Nanobody side chains against a Bacteroidota MmcQ/YjbR family protein

This site on a Bacteroidota MmcQ/YjbR family DNA-binding protein posed a mixed chemical problem. Aromatic and aliphatic side chains lay among lysines, arginines and polar loops, so a binder had to cover greasy surface without stranding groups that need water or a partner. All structures and binding effects described here came from computation rather than measurement.

Target sequence: MTSYDFIIDLLYPLELRQRKMFGVDAYYIEDKMVFALREKNHNIIDNGIWIATTKQHHQKLKHTFKTIKPIETIGIKSWLMLPASSDIFEYEVQLLVHLIRMRSPLIGIIPKSQISKK

Starting nanobody: EVQLVESGGGLVQPGGSLRLSCAASRFLSSFLGLYWVRQAPGKGLEWVSEIHTDDGYTKYPDSVKGRFTISRDNAKNTLYLQMNSLRPEDTAVYYCAAVDVVYYDSDDDGYFGYRGQGTLVTVSS

A model of the two together, with the target as the first chain:
Amino acid sequence: MTSYDFIIDLLYPLELRQRKMFGVDAYYIEDKMVFALREKNHNIIDNGIWIATTKQHHQKLKHTFKTIKPIETIGIKSWLMLPASSDIFEYEVQLLVHLIRMRSPLIGIIPKSQISKK
Amino acid sequence: EVQLVESGGGLVQPGGSLRLSCAASRFLSSFLGLYWVRQAPGKGLEWVSEIHTDDGYTKYPDSVKGRFTISRDNAKNTLYLQMNSLRPEDTAVYYCAAVDVVYYDSDDDGYFGYRGQGTLVTVSS
């Protein structure tokens, strides 16, 4: 549970699946991973909402979200994030919720597995 | 495709030590997390350590806590498992594993992502 769990309530009644991954809470709608929530005591600059996306969408996302930034503490180059430290964090979370509800192609990726067996 | 190759397994006496290595074909910092799992003969996979790439946080189950240490050398793209005070129940095939943010969703709480071929550790007198 994080202090940003209100995004889950804002997405009701969309059915989300959660998976905990190495200190982040990842969320899926149907077959798409849409975001992860990170709140740790270390490297707090990356605390907030990690947005599942691809590099081709970065310019449009940066136009839509004023505080969106790359994840700085790991080498993931495809995702962006909304920092929880921003004064407009809750406003921008509402914008993200809107995009997810509208099924914007800017948000979400279909995950792939390198493990050949189920 | 991501490749992970484990090495350093072998036969060791109880109380001995081994260091396992895992060479990756991709920068370690490009993964969300790295971990070691083991499979004893006739048993399922057991998680034995993990490291979070964003802050270096490490976790261990009680069965190995204080005896095993996970570490990494990002310049060499290599993950390590230092195993001390080995016991016969540590006998297993040890696999290194890595997860990135595009992993395929699975239906259990087990270990997921990329996994190597394993290296055998036998602890016997």
């Amino acid at each position: 549970m994080t202090s940003y769990d209100f995004i889950i309530d804002l997405l009701y009644p969309l059915e989300l699946r959660q998976r905990k991954m190495f200190g982040v809470d990842a969320y899926y709608i149907e077959d798409k991973m849409v975001f992860a929530l990170r709140e740790k005591n270390h490297n707090i600059i990356d605390n907030g909402i990690w947005i599942a996306t691809t590099k081709q969408h970065h310019q449009k996302l940066k136009h839509t979200f004023k505080t969106i930034k790359p994840i700085e503490t790991i080498g993931i180059k495809s995702w962006l994030m909304l920092p929880a430290s921003s004064d407009i964090f809750e406003y921008e979370v509402q914008l993200l919720v809107h995009l997810i509800r509208m099924r914007s192609p800017l948000i979400g990726i279909i995950p792939k597995s390198q493990i050949s067996k189920k | 495709e991501v490749q992970l190759v484990e090495s350093g397994g072998g036969l060791v006496q109880p109380g001995g030590s081994l260091r396992l290595s895992c060479a990756a074909s991709r920068f370690l910092s490009s993964f969300l997390g790295l971990y070691w799992v083991r499979q004893a003969p006739g048993k399922g996979l057991e998680w034995v350590s993990e490291i979070h790439t964003d802050d270096g946080y490490t976790k261990y189950p009680d069965s190995v806590k204080g005896r095993f240490t996970i570490s990494r050398d990002n310049a060499k793209n290599t993950l390590y498992l230092q195993m001390n005070s080995l016991r016969p129940e540590d006998t297993a095939v040890y696999y290194c594993a890595a997860v990135d943010v595009v992993y395929y969703d699975s239906d259990d709480d087990g270990y997921f992502g990329y996994r190597g071929q394993g290296t055998l550790v036998t602890v016997s007198s």

Numbering is sequential along each chain, with no antibody scheme applied. Each variant was made from the running best and compared with it.

For this binder, Val101Ser in CDR3 was predicted to hinder binding. Valine had rested against target Ile76 and Trp79, while the serine variant could not be placed reliably. A small hydroxyl probably made a poor substitute for that nonpolar surface.

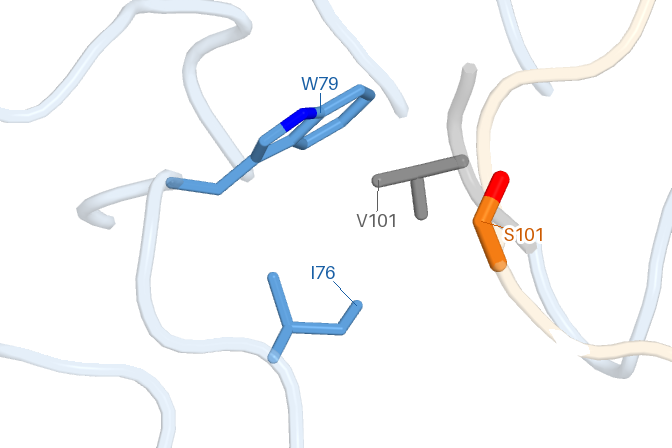
Val101Ser is shown with the old side chain gray, the new one orange, and target Ile76 and Trp79 blue. In every panel, a dashed line is a polar contact in that particular model; only those that persist from model to model count as bonds in the text.

When Val102Pro was introduced next door, modelled binding weakened. Valine had touched target Ile109 and formed a backbone hydrogen bond with target Lys112. No dependable pose emerged, but proline lacks an amide hydrogen and restricts the backbone, either of which could have upset that pairing.

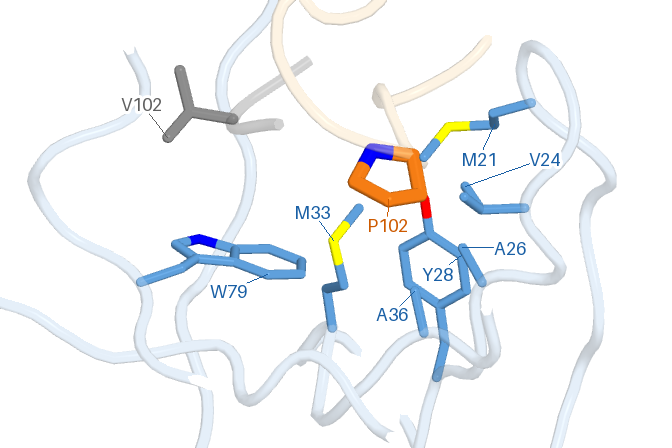
Val102Pro is laid onto the earlier pose, near target Tyr28, Met33 and Trp79.

With Val102Gln, the computed complex seemed more tightly bound. Glutamine traded valine's contacts for packing against target Ile76 and Trp79 and a hydrogen bond to target Ser78. Its amide apparently used a polar partner that valine could not, and this variant became the running best.

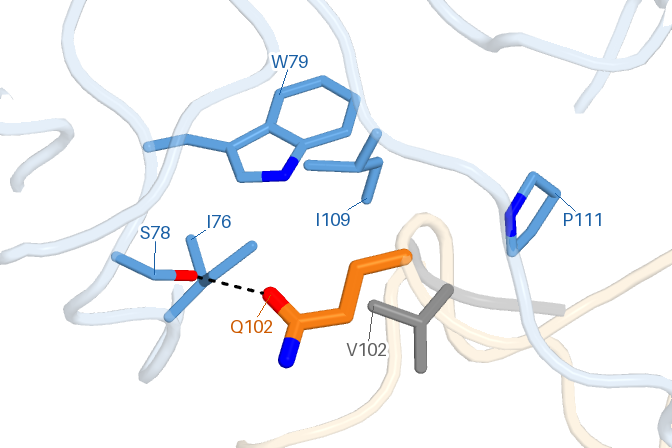
Val102Gln is shown with target Ile76, Ser78, Trp79 and Ile109.

The Tyr104Phe variant's predicted grip was looser than before. Both CDR3 rings only grazed target Tyr28, Pro111 and Lys112, and a faint contact with target Gln114 disappeared. Binder Gln102 gained a backbone hydrogen bond with target Lys112, but binder His52 lost its hydrogen bonds to target Phe22 and Lys40, so the cost may have been indirect.

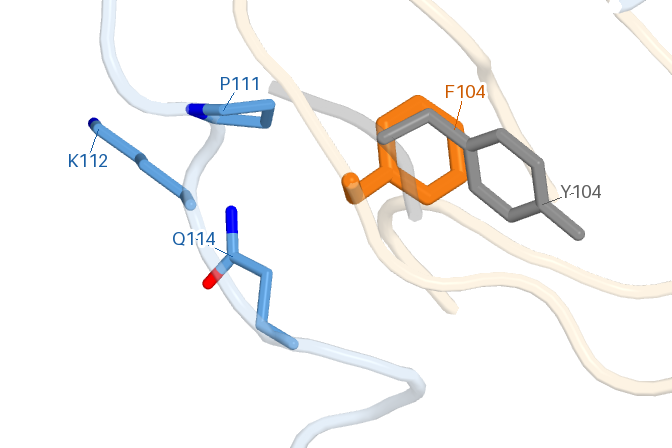
Tyr104Phe appears beside target Pro111, Lys112 and Gln114.

Val99Lys, also in CDR3, was predicted to hinder binding severely. Valine had been one of several binder residues surrounding target Phe22, and the variant had no trustworthy pose. A long, charged side chain was probably costly to bury against that ring.

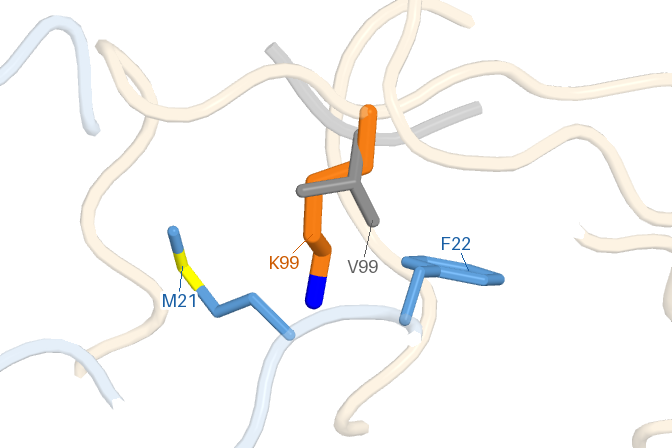
Val99Lys is drawn with target Met21 and Phe22.

When Gln102Leu was introduced, expected binding weakened, and the complex could not be modelled with confidence. Leucine might have packed against target Ile76 and Trp79, but it could not replace glutamine's hydrogen bond to target Ser78, suggesting that the polar tip mattered.

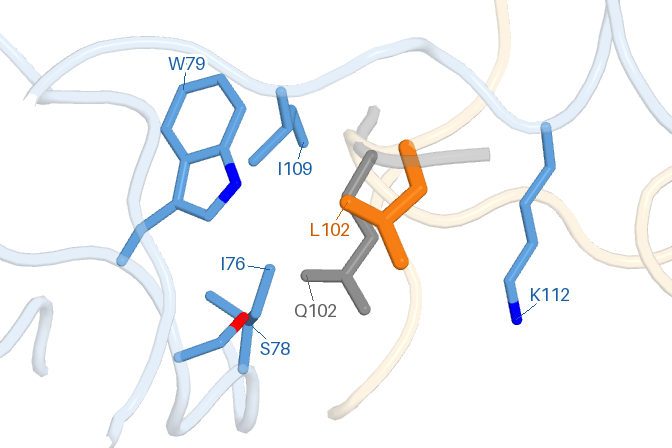
Gln102Leu is shown near target Ile76, Ser78 and Trp79.

With Asp54Gly in CDR2, the predicted complex seemed far more loosely bound. Aspartate had formed salt bridges with target Arg38 and Lys40, plus a backbone hydrogen bond to target Asn43. The new pose was uncertain, but glycine removed the charge pairing and may also have loosened the loop.

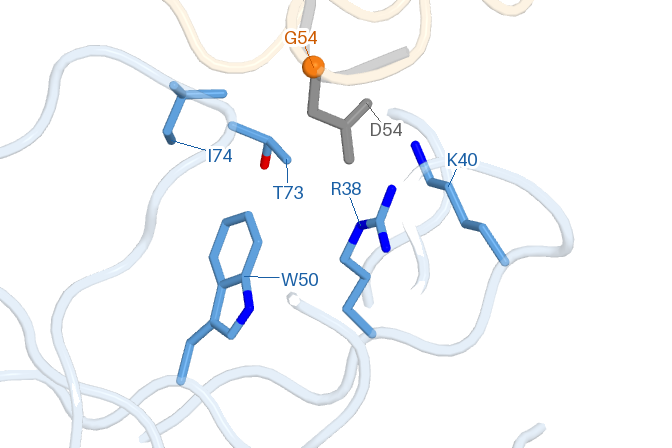
Asp54Gly is laid onto the earlier pose, beside target Arg38 and Lys40.

The Gly33Leu variant's computed grip was much looser than before. This CDR1 glycine had just brushed target Phe22, and the leucine variant found no convincing placement. There was probably too little room for a bulky side chain.

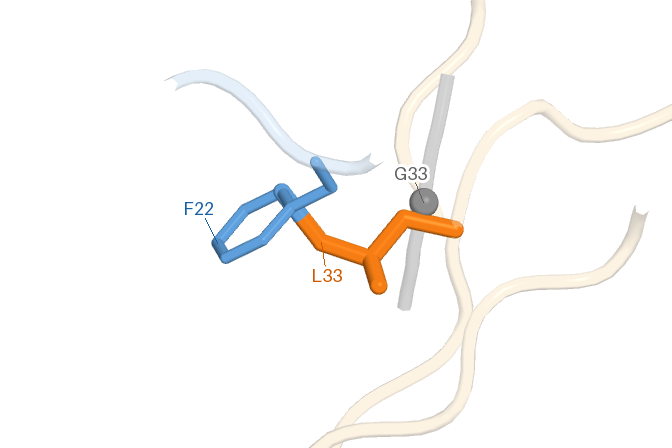
Gly33Leu appears next to target Phe22.

For this binder, Val101Leu was predicted to help binding. In the running best, valine packed only against target Trp79, whereas leucine also reached target Trp50 and Ile76. Together with the serine result, this suggested a hydrophobic hollow that valine underfilled. Leu101 was carried forward alongside Gln102, although binder Phe112 lost its contact with target Met21.

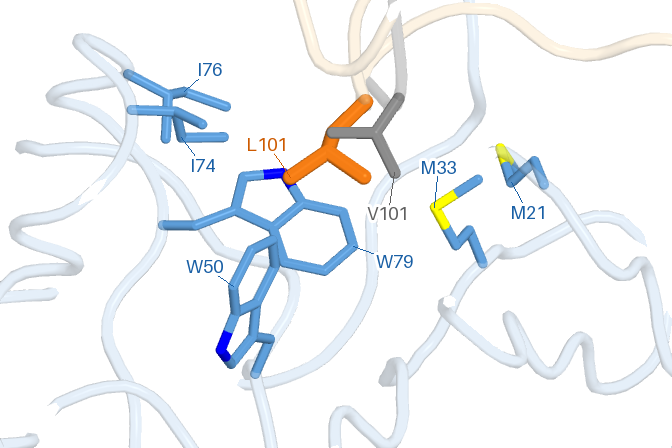
Val101Leu is shown among target Trp50, Ile76 and Trp79.

When Tyr103Ser was introduced into CDR3, modelled binding stayed about the same. Both residues only skimmed target Pro111, Lys112 and Ser113, so the ring seemed to contribute little in this background. Tyrosine was retained.

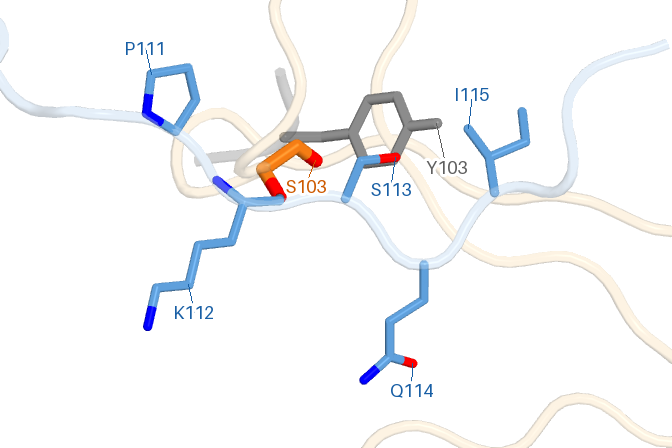
Tyr103Ser is drawn along target Pro111 through Ile115.

With Gln102Asn, the computed complex seemed more tightly bound. By this stage, glutamine hydrogen-bonded to target Ser78, lay against target Ile109 and paired with the backbone of target Lys112. Asparagine kept all of that and added a hydrogen bond to target Trp79, while binder Thr53 gained packing against target Ile74. Being one methylene shorter probably positioned the amide better, and this became the running best.

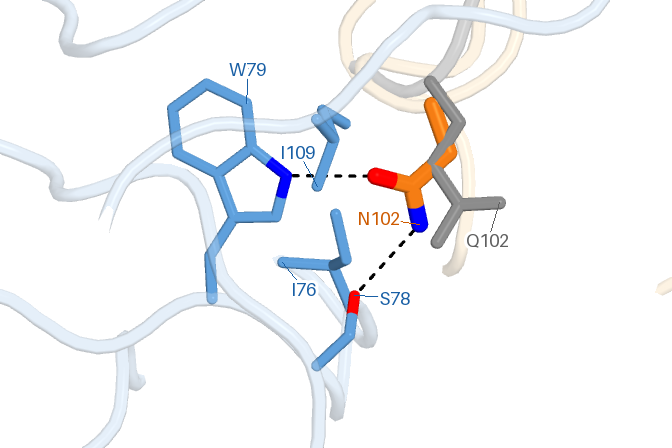
Gln102Asn is shown with target Ser78, Trp79 and Ile109.

The Phe31Met variant's predicted grip was far looser than before. This CDR1 phenylalanine had made only glancing contact with target Ile74, and methionine gave no reliable pose. So slight a contact did not explain the loss.

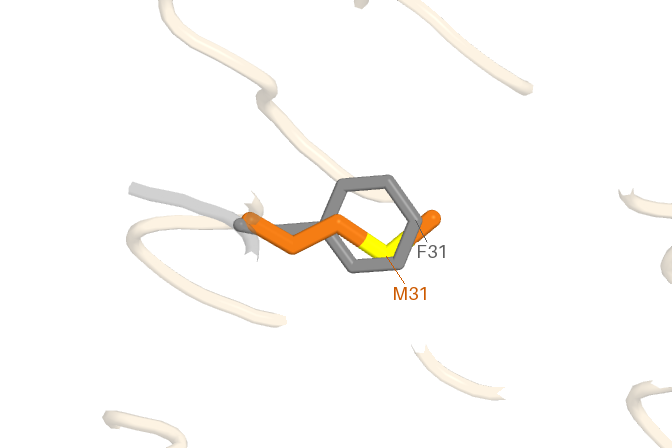
Phe31Met is shown with no target residue close enough to draw.

Leu32Ile, also in CDR1, was computed to be binding-neutral. Isoleucine kept leucine's contacts with target Phe22 and Trp50 but dropped those with target Met21 and Val24, hinting that the aromatic partners mattered more. Leucine stayed.

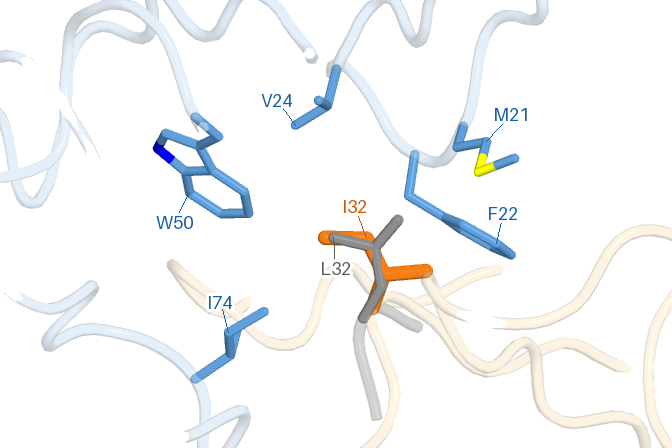
Leu32Ile appears with target Met21, Phe22, Val24 and Trp50.

When Phe31Trp was introduced, predicted binding weakened sharply. Like phenylalanine, tryptophan hardly reached target Ile74. Elsewhere, binder Asp55 gained a salt bridge to target Lys40 and contact with target His42. However, binder Leu32 and Thr53 lost their packing against target Val24 and Ile74 respectively, and binder His52 lost its hydrogen bond to the backbone of target Phe22. Since methionine also fared badly, phenylalanine's particular shape may have supported the binder's own loops.

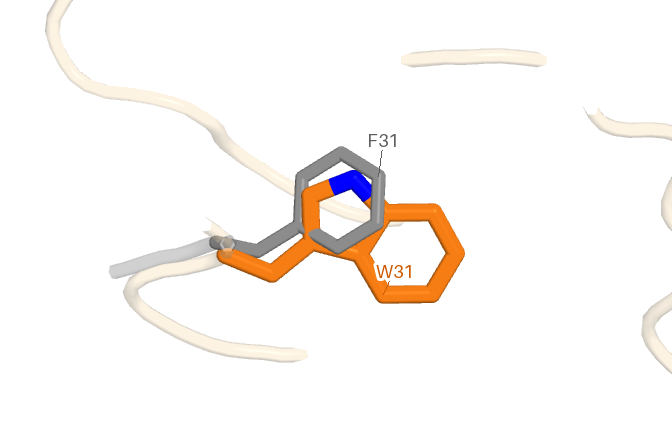
Phe31Trp is shown without target residues, none being near enough to draw.

With Asp54His, the modelled complex seemed more loosely bound. Histidine made hydrogen bonds to target Arg38 and the backbone of target Phe22, and packed against target Gly23, Arg38, Lys40 and Trp50. Yet aspartate's salt bridges were gone, as were binder His52's hydrogen bond to target Lys40 and binder Thr53's contact with target Ile74. Extra contacts apparently could not replace the negative charge.

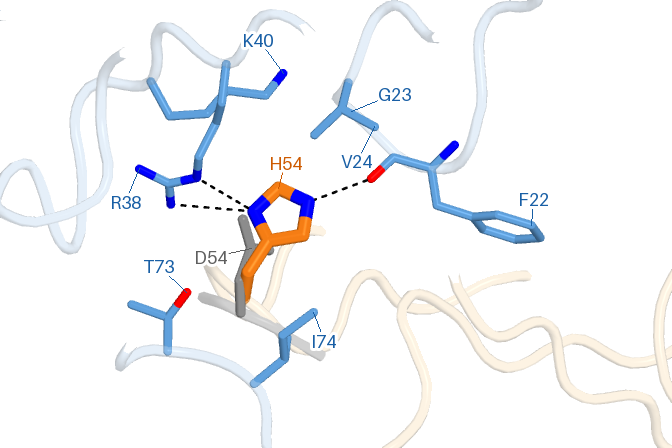
Asp54His is drawn with target Phe22, Gly23, Arg38 and Lys40.

The best design overall carried Val101Leu/Val102Asn relative to the start. It was predicted to bind far better than the starting nanobody, with moderate confidence in the modelled interface.

Final sequence: EVQLVESGGGLVQPGGSLRLSCAASRFLSSFLGLYWVRQAPGKGLEWVSEIHTDDGYTKYPDSVKGRFTISRDNAKNTLYLQMNSLRPEDTAVYYCAAVDLNYYDSDDDGYFGYRGQGTLVTVSS

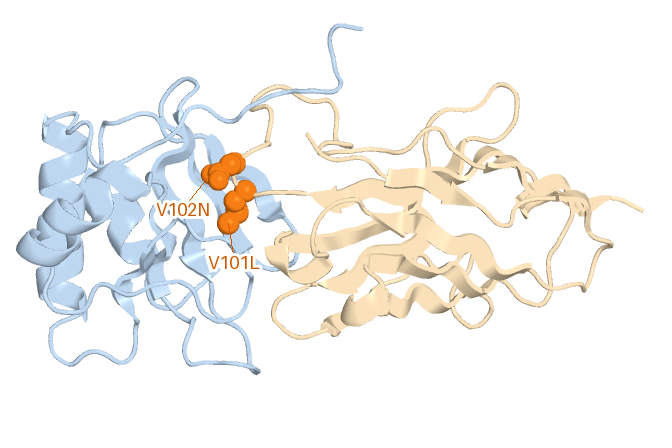
The final complex is shown with the target pale blue, the binder pale orange, and the Val101Leu/Val102Asn side chains as orange spheres.

Against this target, the predictions favored a nonpolar core with specific polar partners around it. On the binder, that meant leucine at 101 to reach target Trp50, Ile76 and Trp79, with valine at 99 and leucine or isoleucine at 32 against target Phe22. They favored an amide at 102, preferably asparagine, to hydrogen-bond with target Ser78 and Trp79, and aspartate at 54 to pair with target Arg38 and Lys40.

The predictions also favored keeping binder Phe31, Gly33 and Tyr104, despite their light contacts when tested, while position 103 tolerated serine. The changes to avoid were lysine at 99, a small polar residue at 101, proline or leucine at 102, bulk at 33 and loss of the negative charge at 54.